# Side-chain replacements in a minibinder against a chlamydial glutaredoxin

A protein surface that mixes exposed hydrocarbon with charged groups sets a binder two tasks: to cover the nonpolar atoms, and to compensate the polar ones for the water they lose. The site considered here, on a glutaredoxin from Chlamydiia, is such a surface, with nonpolar strand residues lying between loops and a largely acidic helix. The binder is a helical miniprotein of 94 residues.

Target sequence: MEEEHQSILVLYHKMSCPFCKKVRDYLKEIKKTIPMKDIDKDPKAKEELLHLGGKSQVPCLFIDGAPLYESDDIIEYLKEKKDILP

Starting binder sequence: HNLLRRILERLRRLERRLERIPPAQFTDEMFQRFVRILQRIVGGNPEYQQMLQEMVQDVAASTITAEIIRRRRLYRRIEIVIFRIIRRVRRRLQ

Structure prediction before any mutation:
Amino acid sequence: MEEEHQSILVLYHKMSCPFCKKVRDYLKEIKKTIPMKDIDKDPKAKEELLHLGGKSQVPCLFIDGAPLYESDDIIEYLKEKKDILP
Amino acid sequence: HNLLRRILERLRRLERRLERIPPAQFTDEMFQRFVRILQRIVGGNPEYQQMLQEMVQDVAASTITAEIIRRRRLYRRIEIVIFRIIRRVRRRLQ
């Protein structure tokens, strides 16, 4: 049996970052929810971001384990790839 | 501007080719082929070459996981670098 393939999305962020807020606000505006990891509240998340993404910069959207940085790029990617969101 | 417009057009065509491939079927051979095509499209532009080389180096440093997950990740890395370069070219054309 072949299961329907859905991309795995995780947003790495922190609450004090206005660029992160921009991405979170966009997701709220379009009424979508994805898993999020706060790198200030979860030291494991910060370590994961550095190891998997190559730098500790936020916001960072992981798509199937591939990192996308920069809030404006993240928002535009989500707009252009509308099937990527659940 | 003519050079940038040609780069943009070629990137858009490559993006459409990628969209026809299921991510779970994106092999290492396909990845290498897309990298070679991208190298030709971006030519000598140092910014776009750097973006591509950073992606290639991140792939080489990655720990290997299940093959299907790895194929999906390679697909997304190609998709993302194409997307990022298109965004940069569009900003330069403004």

Structures and outcomes alike are computed, so a prediction rather than an assay decides each comparison. Each design makes one replacement in the incumbent, the best binder up to that point.

## R76K

In comparison to the incumbent, here the starting binder, the design carrying R76K shows a predicted loss of affinity. Binder R76, in helix 4, lies against target I63 and D64, forming a salt bridge with D64 and a hydrogen bond with S7. Lysine retains the packing but trades both polar links for a hydrogen bond to target Y77, and binder E19 and R90 lose their salt bridges. Positive charge alone appears insufficient here.

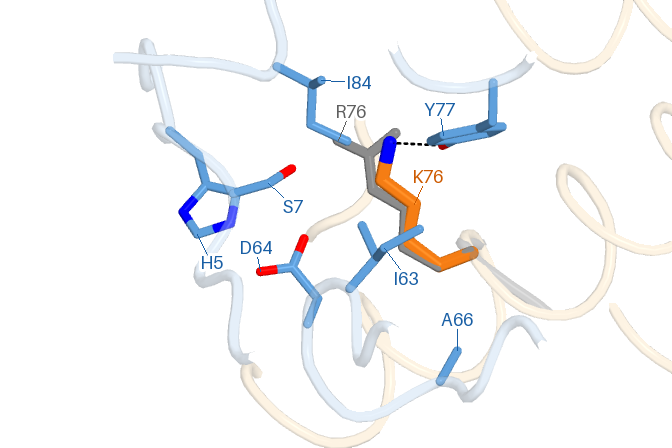
R76K, with the old side chain in gray, the new one in orange and target residues, including S7, I63, D64 and Y77, in blue. Only one of the repeated predictions is pictured each time, with dashes for its possible hydrogen bonds; the description keeps to bonds found in a majority of the models.

## R76L

The R76L variant is predicted to bind far less avidly than the incumbent. Leucine cannot reproduce arginine's polar links to target S7 and D64. This may account for the result, but the binder cannot be placed reliably on the target, so its new contacts are unknown.

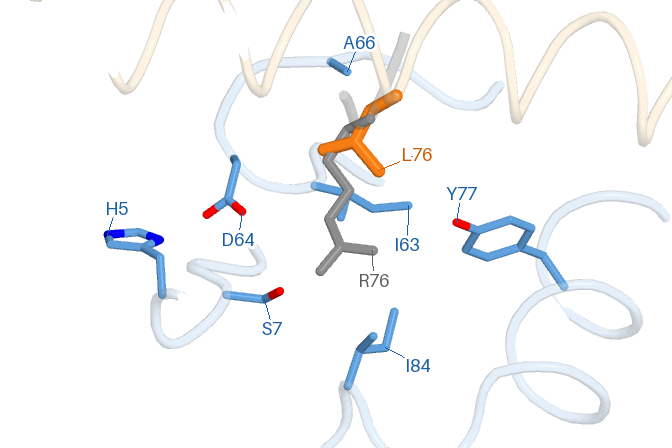
R76L in the binder, with target S7, I63, D64 and Y77.

## E79Y

The computed effect of E79Y on binding is neutral. Binder E79, in helix 4, rests against target Y77 and K81 and hydrogen-bonds to Y77. Tyrosine keeps both neighbors and bonds to K81 instead, while binder R76 picks up a hydrogen bond to target Y77 and contact with A66. The exchange seems an even one, and E79 stays.

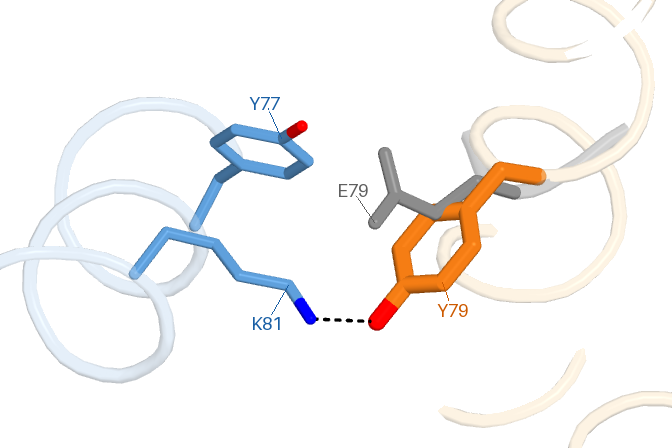
E79Y in the binder, beside target Y77 and K81.

## R76E

In the R76E variant, predicted recognition of the target is far poorer than in the incumbent. No dependable binding geometry emerges, leaving only a chemical inference: glutamate may be too short to reach target S7, and it would bring negative charge toward target D64, arginine's former partner.

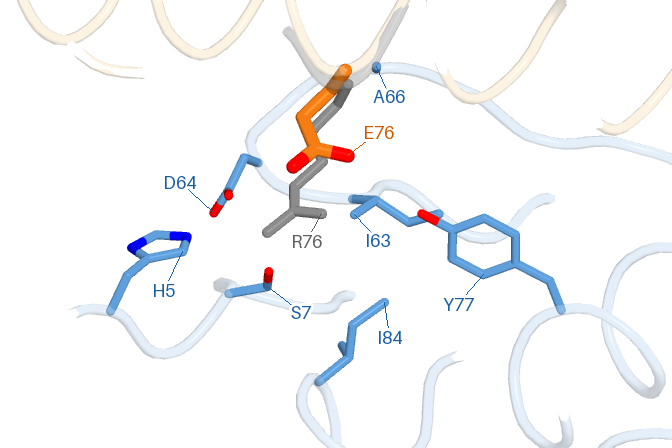
R76E in the binder, with target H5, S7, I63 and D64.

## D58L

Relative to the incumbent, the binder carrying D58L shows a gain in predicted affinity. Binder D58, in helix 3, only grazes target G53, whereas leucine settles against both that loop glycine and P67 of the target strand. Binder R73 also gains a hydrogen bond to the backbone of target D64. Glycine and proline offer no countercharge to a carboxylate, so a nonpolar side chain probably covers them at lower cost. D58L is carried forward.

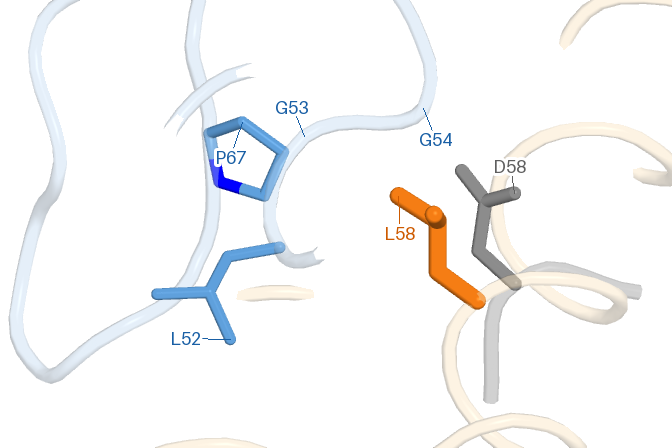
D58L in the binder, near target L52, G53, G54 and P67.

## L58V

The L58V variant is expected to bind less avidly than the new incumbent. Valine still meets target P67 but no longer reaches G53. Binder R73 loses its backbone hydrogen bond, although binder R84 gains a salt bridge with target D73. Since both side chains are nonpolar, leucine's advantage probably lies in its length.

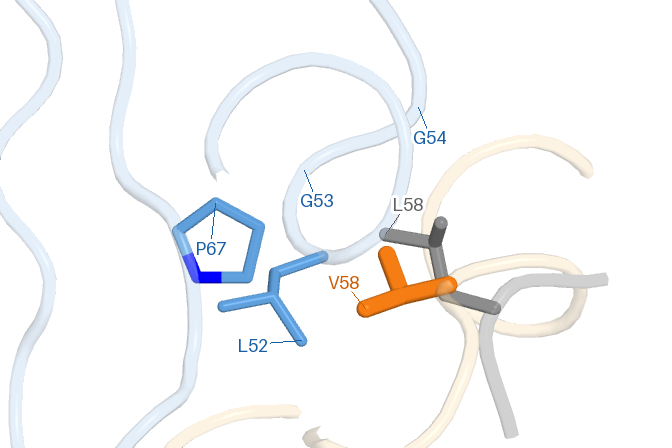
L58V in the binder, with target G53 and P67 among the residues drawn.

## T63N

T63N has a neutral effect on modelled binding. Binder T63 occupies a loop and has no persistent contact with the target, and asparagine merely brushes target H51. So marginal an encounter apparently adds little, and the replacement is not retained.

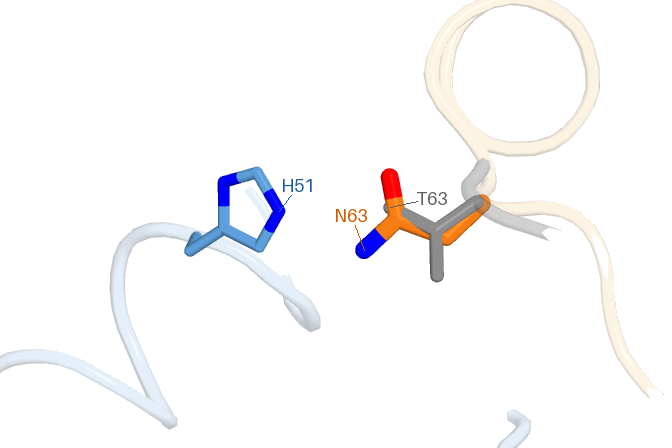
T63N in the binder, with target H51.

## R72E

With R72E, predicted recognition is about equal to that of the incumbent. Binder R72, in helix 4, forms a salt bridge with target D64 and a hydrogen bond to the backbone of Q6. Glutamate instead leans on target H5 and hydrogen-bonds to it, while sitting near the like charge of D64. The histidine contact may offset the losses, or this salt bridge may simply be worth little. R72 remains.

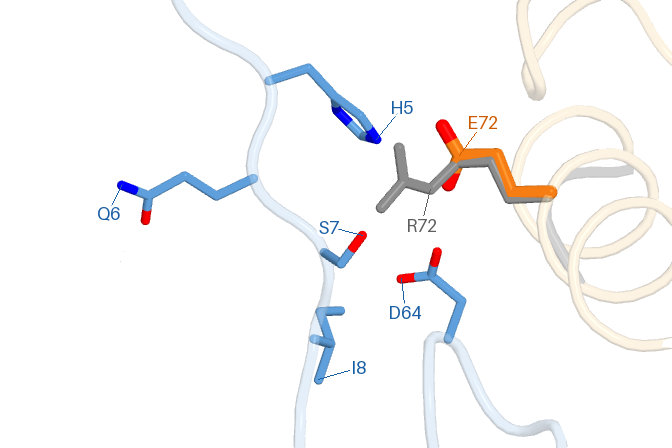
R72E in the binder, near target H5, Q6 and D64.

## L58S

Compared with the incumbent, the binder carrying L58S loses predicted affinity. Leucine's packing against target G53 and P67 gives way to no lasting contact. The backbone hydrogen bond from binder R73 also disappears, as does a salt bridge between binder R91 and target D73. Together with aspartate and valine, serine suggests that this position needs both reach and nonpolar surface.

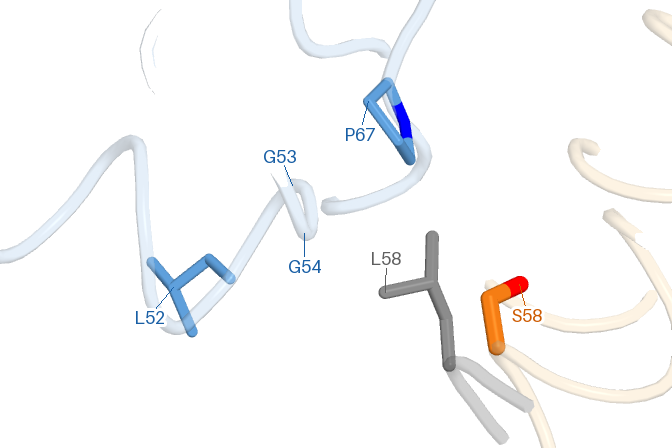
L58S in the binder, with target L52, G53, G54 and P67.

## I80F

The I80F variant is predicted to bind less avidly than the incumbent. Binder I80, in helix 4, sits on the nonpolar strand residues I63, A66 and L68 of the target. Phenylalanine keeps these and extends to P67 and Y77, but binder E79 loses a salt bridge with target K81. Broader contact need not mean a better fit, and the rigid ring may displace its neighbors.

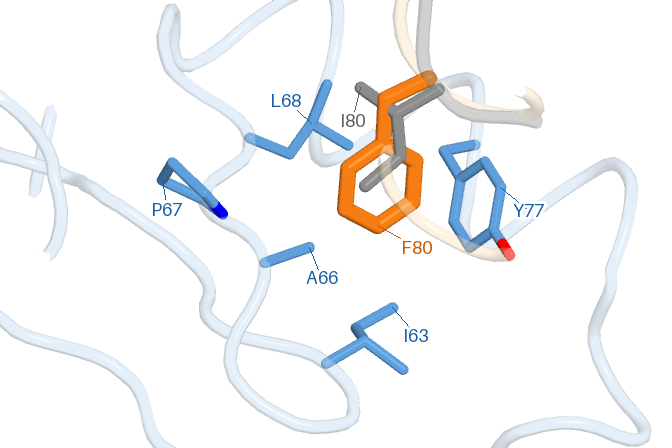
I80F in the binder, among target I63, A66, P67, L68 and Y77.

## R76L in the presence of L58

The computed effect of R76L, now made in the binder containing L58, is strongly detrimental. Leucine preserves arginine's packing against target I63 and D64, but neither the hydrogen bond to S7 nor the salt bridge. Among other shifts, binder I80 comes away from target I63 and A66. The polar links at position 76 may therefore help to seat the adjacent nonpolar contact.

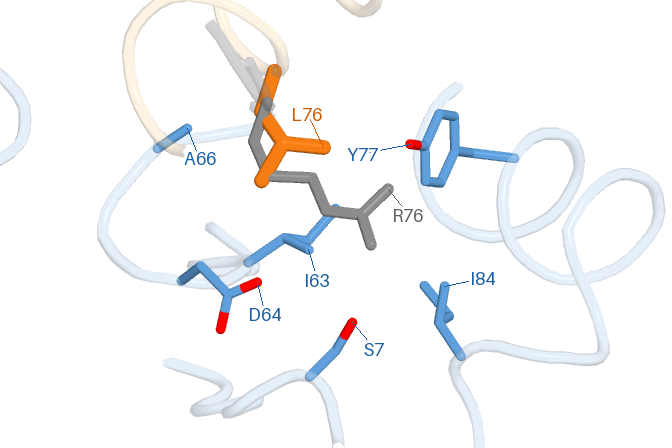
R76L in the binder, with target S7, I63, D64 and A66.

## R76T

In the R76T variant, modelled recognition is far poorer than in the incumbent. Threonine touches target I63 and A66 but gives up S7 and D64, and binder R72 also ceases to pack against D64. Although threonine has a hydroxyl group, it probably lies too near the binder backbone to reach as arginine does.

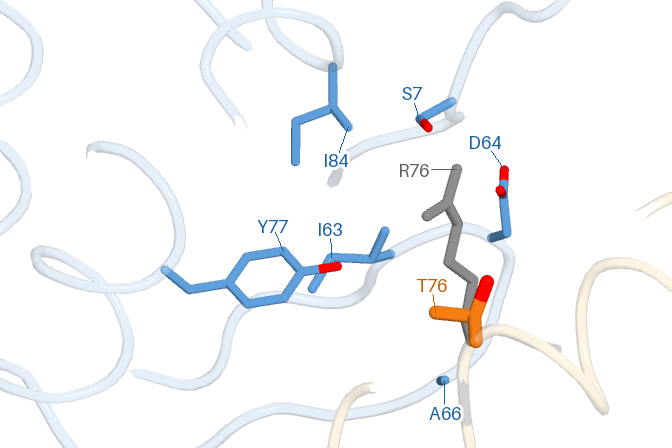
R76T in the binder, near target S7, I63, D64 and A66.

## E15R

Against the incumbent, the binder carrying E15R shows a predicted gain in affinity. Binder E15, in helix 1, has only a glancing contact with target K81, and arginine has a similarly faint one with target E80. These contacts alone do not explain the gain. A plausible cause is electrostatic, since a positive residue should suit the acidic target helix better than a negative one. E15R joins D58L in the incumbent.

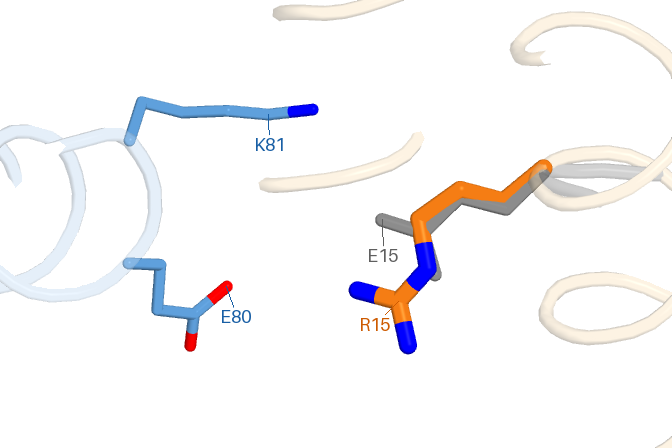
E15R in the binder, with target E80 and K81.

## R77S

The R77S variant is expected to bind far more avidly than the incumbent. Binder R77, in helix 4, skims target G65, A66 and P67, and serine skims only A66. The new interactions arise a helical turn away, where binder R73 moves its hydrogen bond from the backbone of target D64 to that of G65 and packs against A66. Removing a bulky, poorly engaged cation may let its neighbor settle more favorably. R77S is carried forward.

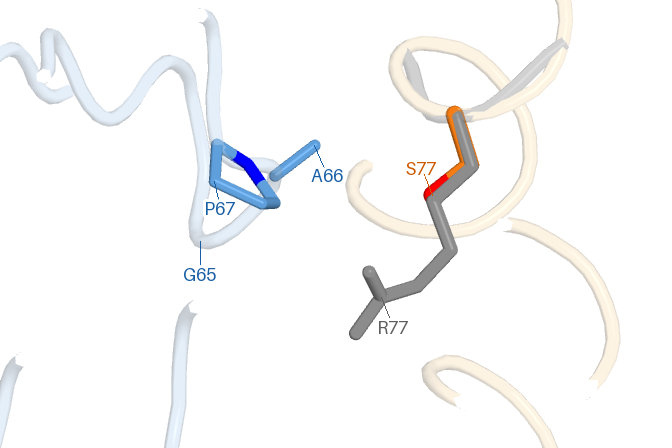
R77S in the binder, near target G65, A66 and P67.

## P22R

The predicted effect of P22R on binding is neutral. Neither proline nor arginine at this binder loop position engages the target consistently, which suggests that added positive charge does little without a nearby partner. The incumbent keeps P22.

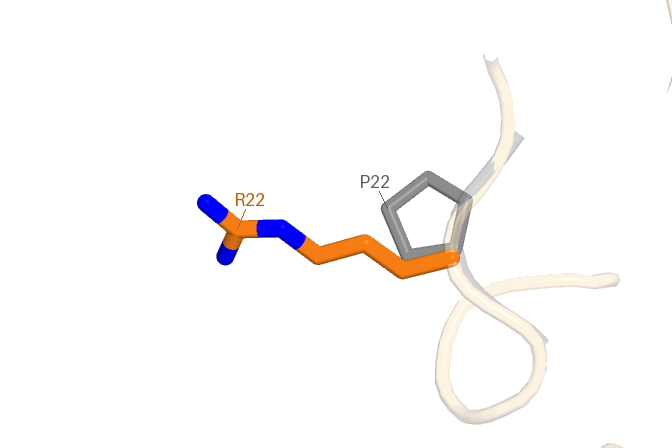
P22R in the binder, with no target residue close enough to be drawn.

## F83V

With F83V, computed recognition of the target is poorer than in the incumbent. Binder F83, in helix 4, spans target L68 and the helical residues D73, E76, Y77 and E80, whereas valine reaches only Y77. Binder R84 gains a salt bridge with target D73, and binder R87 shifts its packing from D73 to D72. These adjustments apparently cannot replace the broad face of the ring.

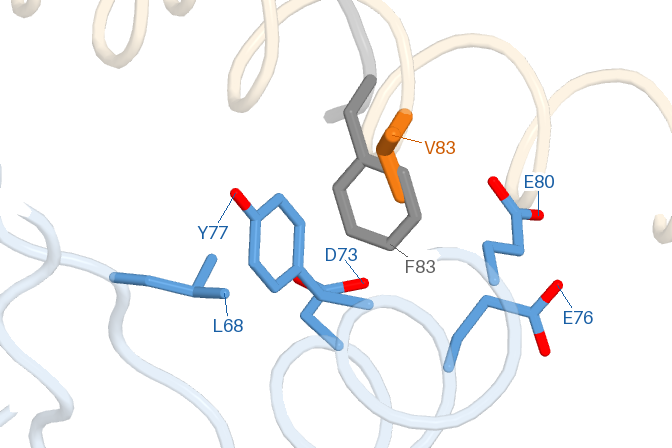
F83V in the binder, among target L68, D73, E76, Y77 and E80.

## R76Y

In comparison to the incumbent, the binder carrying R76Y shows essentially no change in predicted affinity. Tyrosine forfeits the salt bridge with target D64 but preserves the hydrogen bond to S7 and the packing against I63 and D64, and adds contact with I84. Binder F83 meanwhile loses touch with target L68 and E80. Of the replacements tried at position 76, only tyrosine is seen to keep the S7 bond, and only tyrosine matches arginine. Reaching that serine may thus matter more than charge, although the added packing could also compensate. R76 stays.

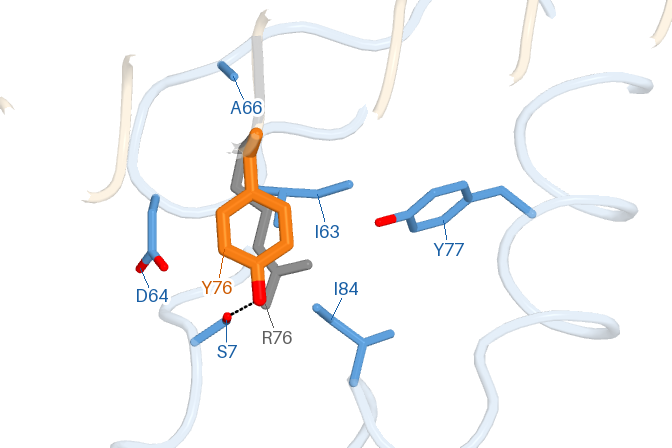
R76Y in the binder, with target S7, I63, D64 and I84.

## D58L, E15R and R77S combined

The best design of the series carries D58L, E15R and R77S. It is predicted to bind far better than the starting binder, and its interface is modelled with confidence.

Final binder sequence: HNLLRRILERLRRLRRRLERIPPAQFTDEMFQRFVRILQRIVGGNPEYQQMLQEMVQLVAASTITAEIIRRRRLYRSIEIVIFRIIRRVRRRLQ

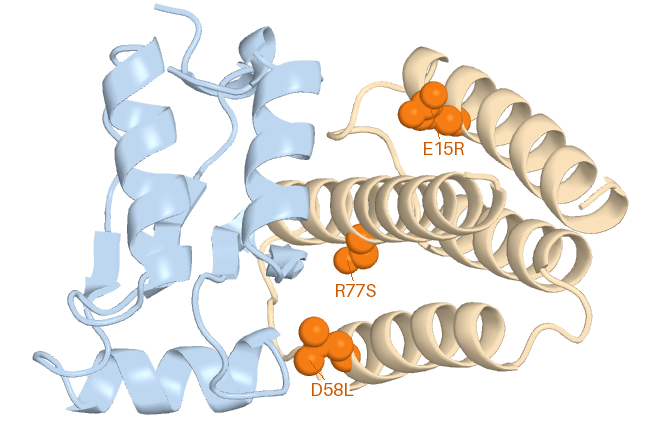
The whole final complex, with the target in pale blue, the binder in pale orange and the side chains that differ from the start as orange spheres.

## What the target asks of a binder

The predictions favor an interface built on binder helix 4. Position 76 is the most sensitive of those tested and appears to need a long side chain that lies along target I63 and D64 while hydrogen-bonding to S7, as arginine and tyrosine do. Beside it, binder I80 suits the nonpolar strand residues, and binder F83 provides a broad ring against the target helix. At binder position 77, a small serine is much preferred to arginine.

Around this core, the predictions favor leucine at binder position 58, covering target L52, G53 and P67, and arginine at position 15, which forms a salt bridge with target E80 in the final model. Binder E19 and E79 pair with target K81, and binder R87 with target D73. Not every such pair need be essential, since binder positions 72 and 79 each tolerate a replacement that alters their charge.

The binder choices that the predictions disfavor are lysine, leucine, threonine or glutamate at 76, short or polar residues at 58, phenylalanine at 80, valine at 83, arginine at 77 and glutamate at 15.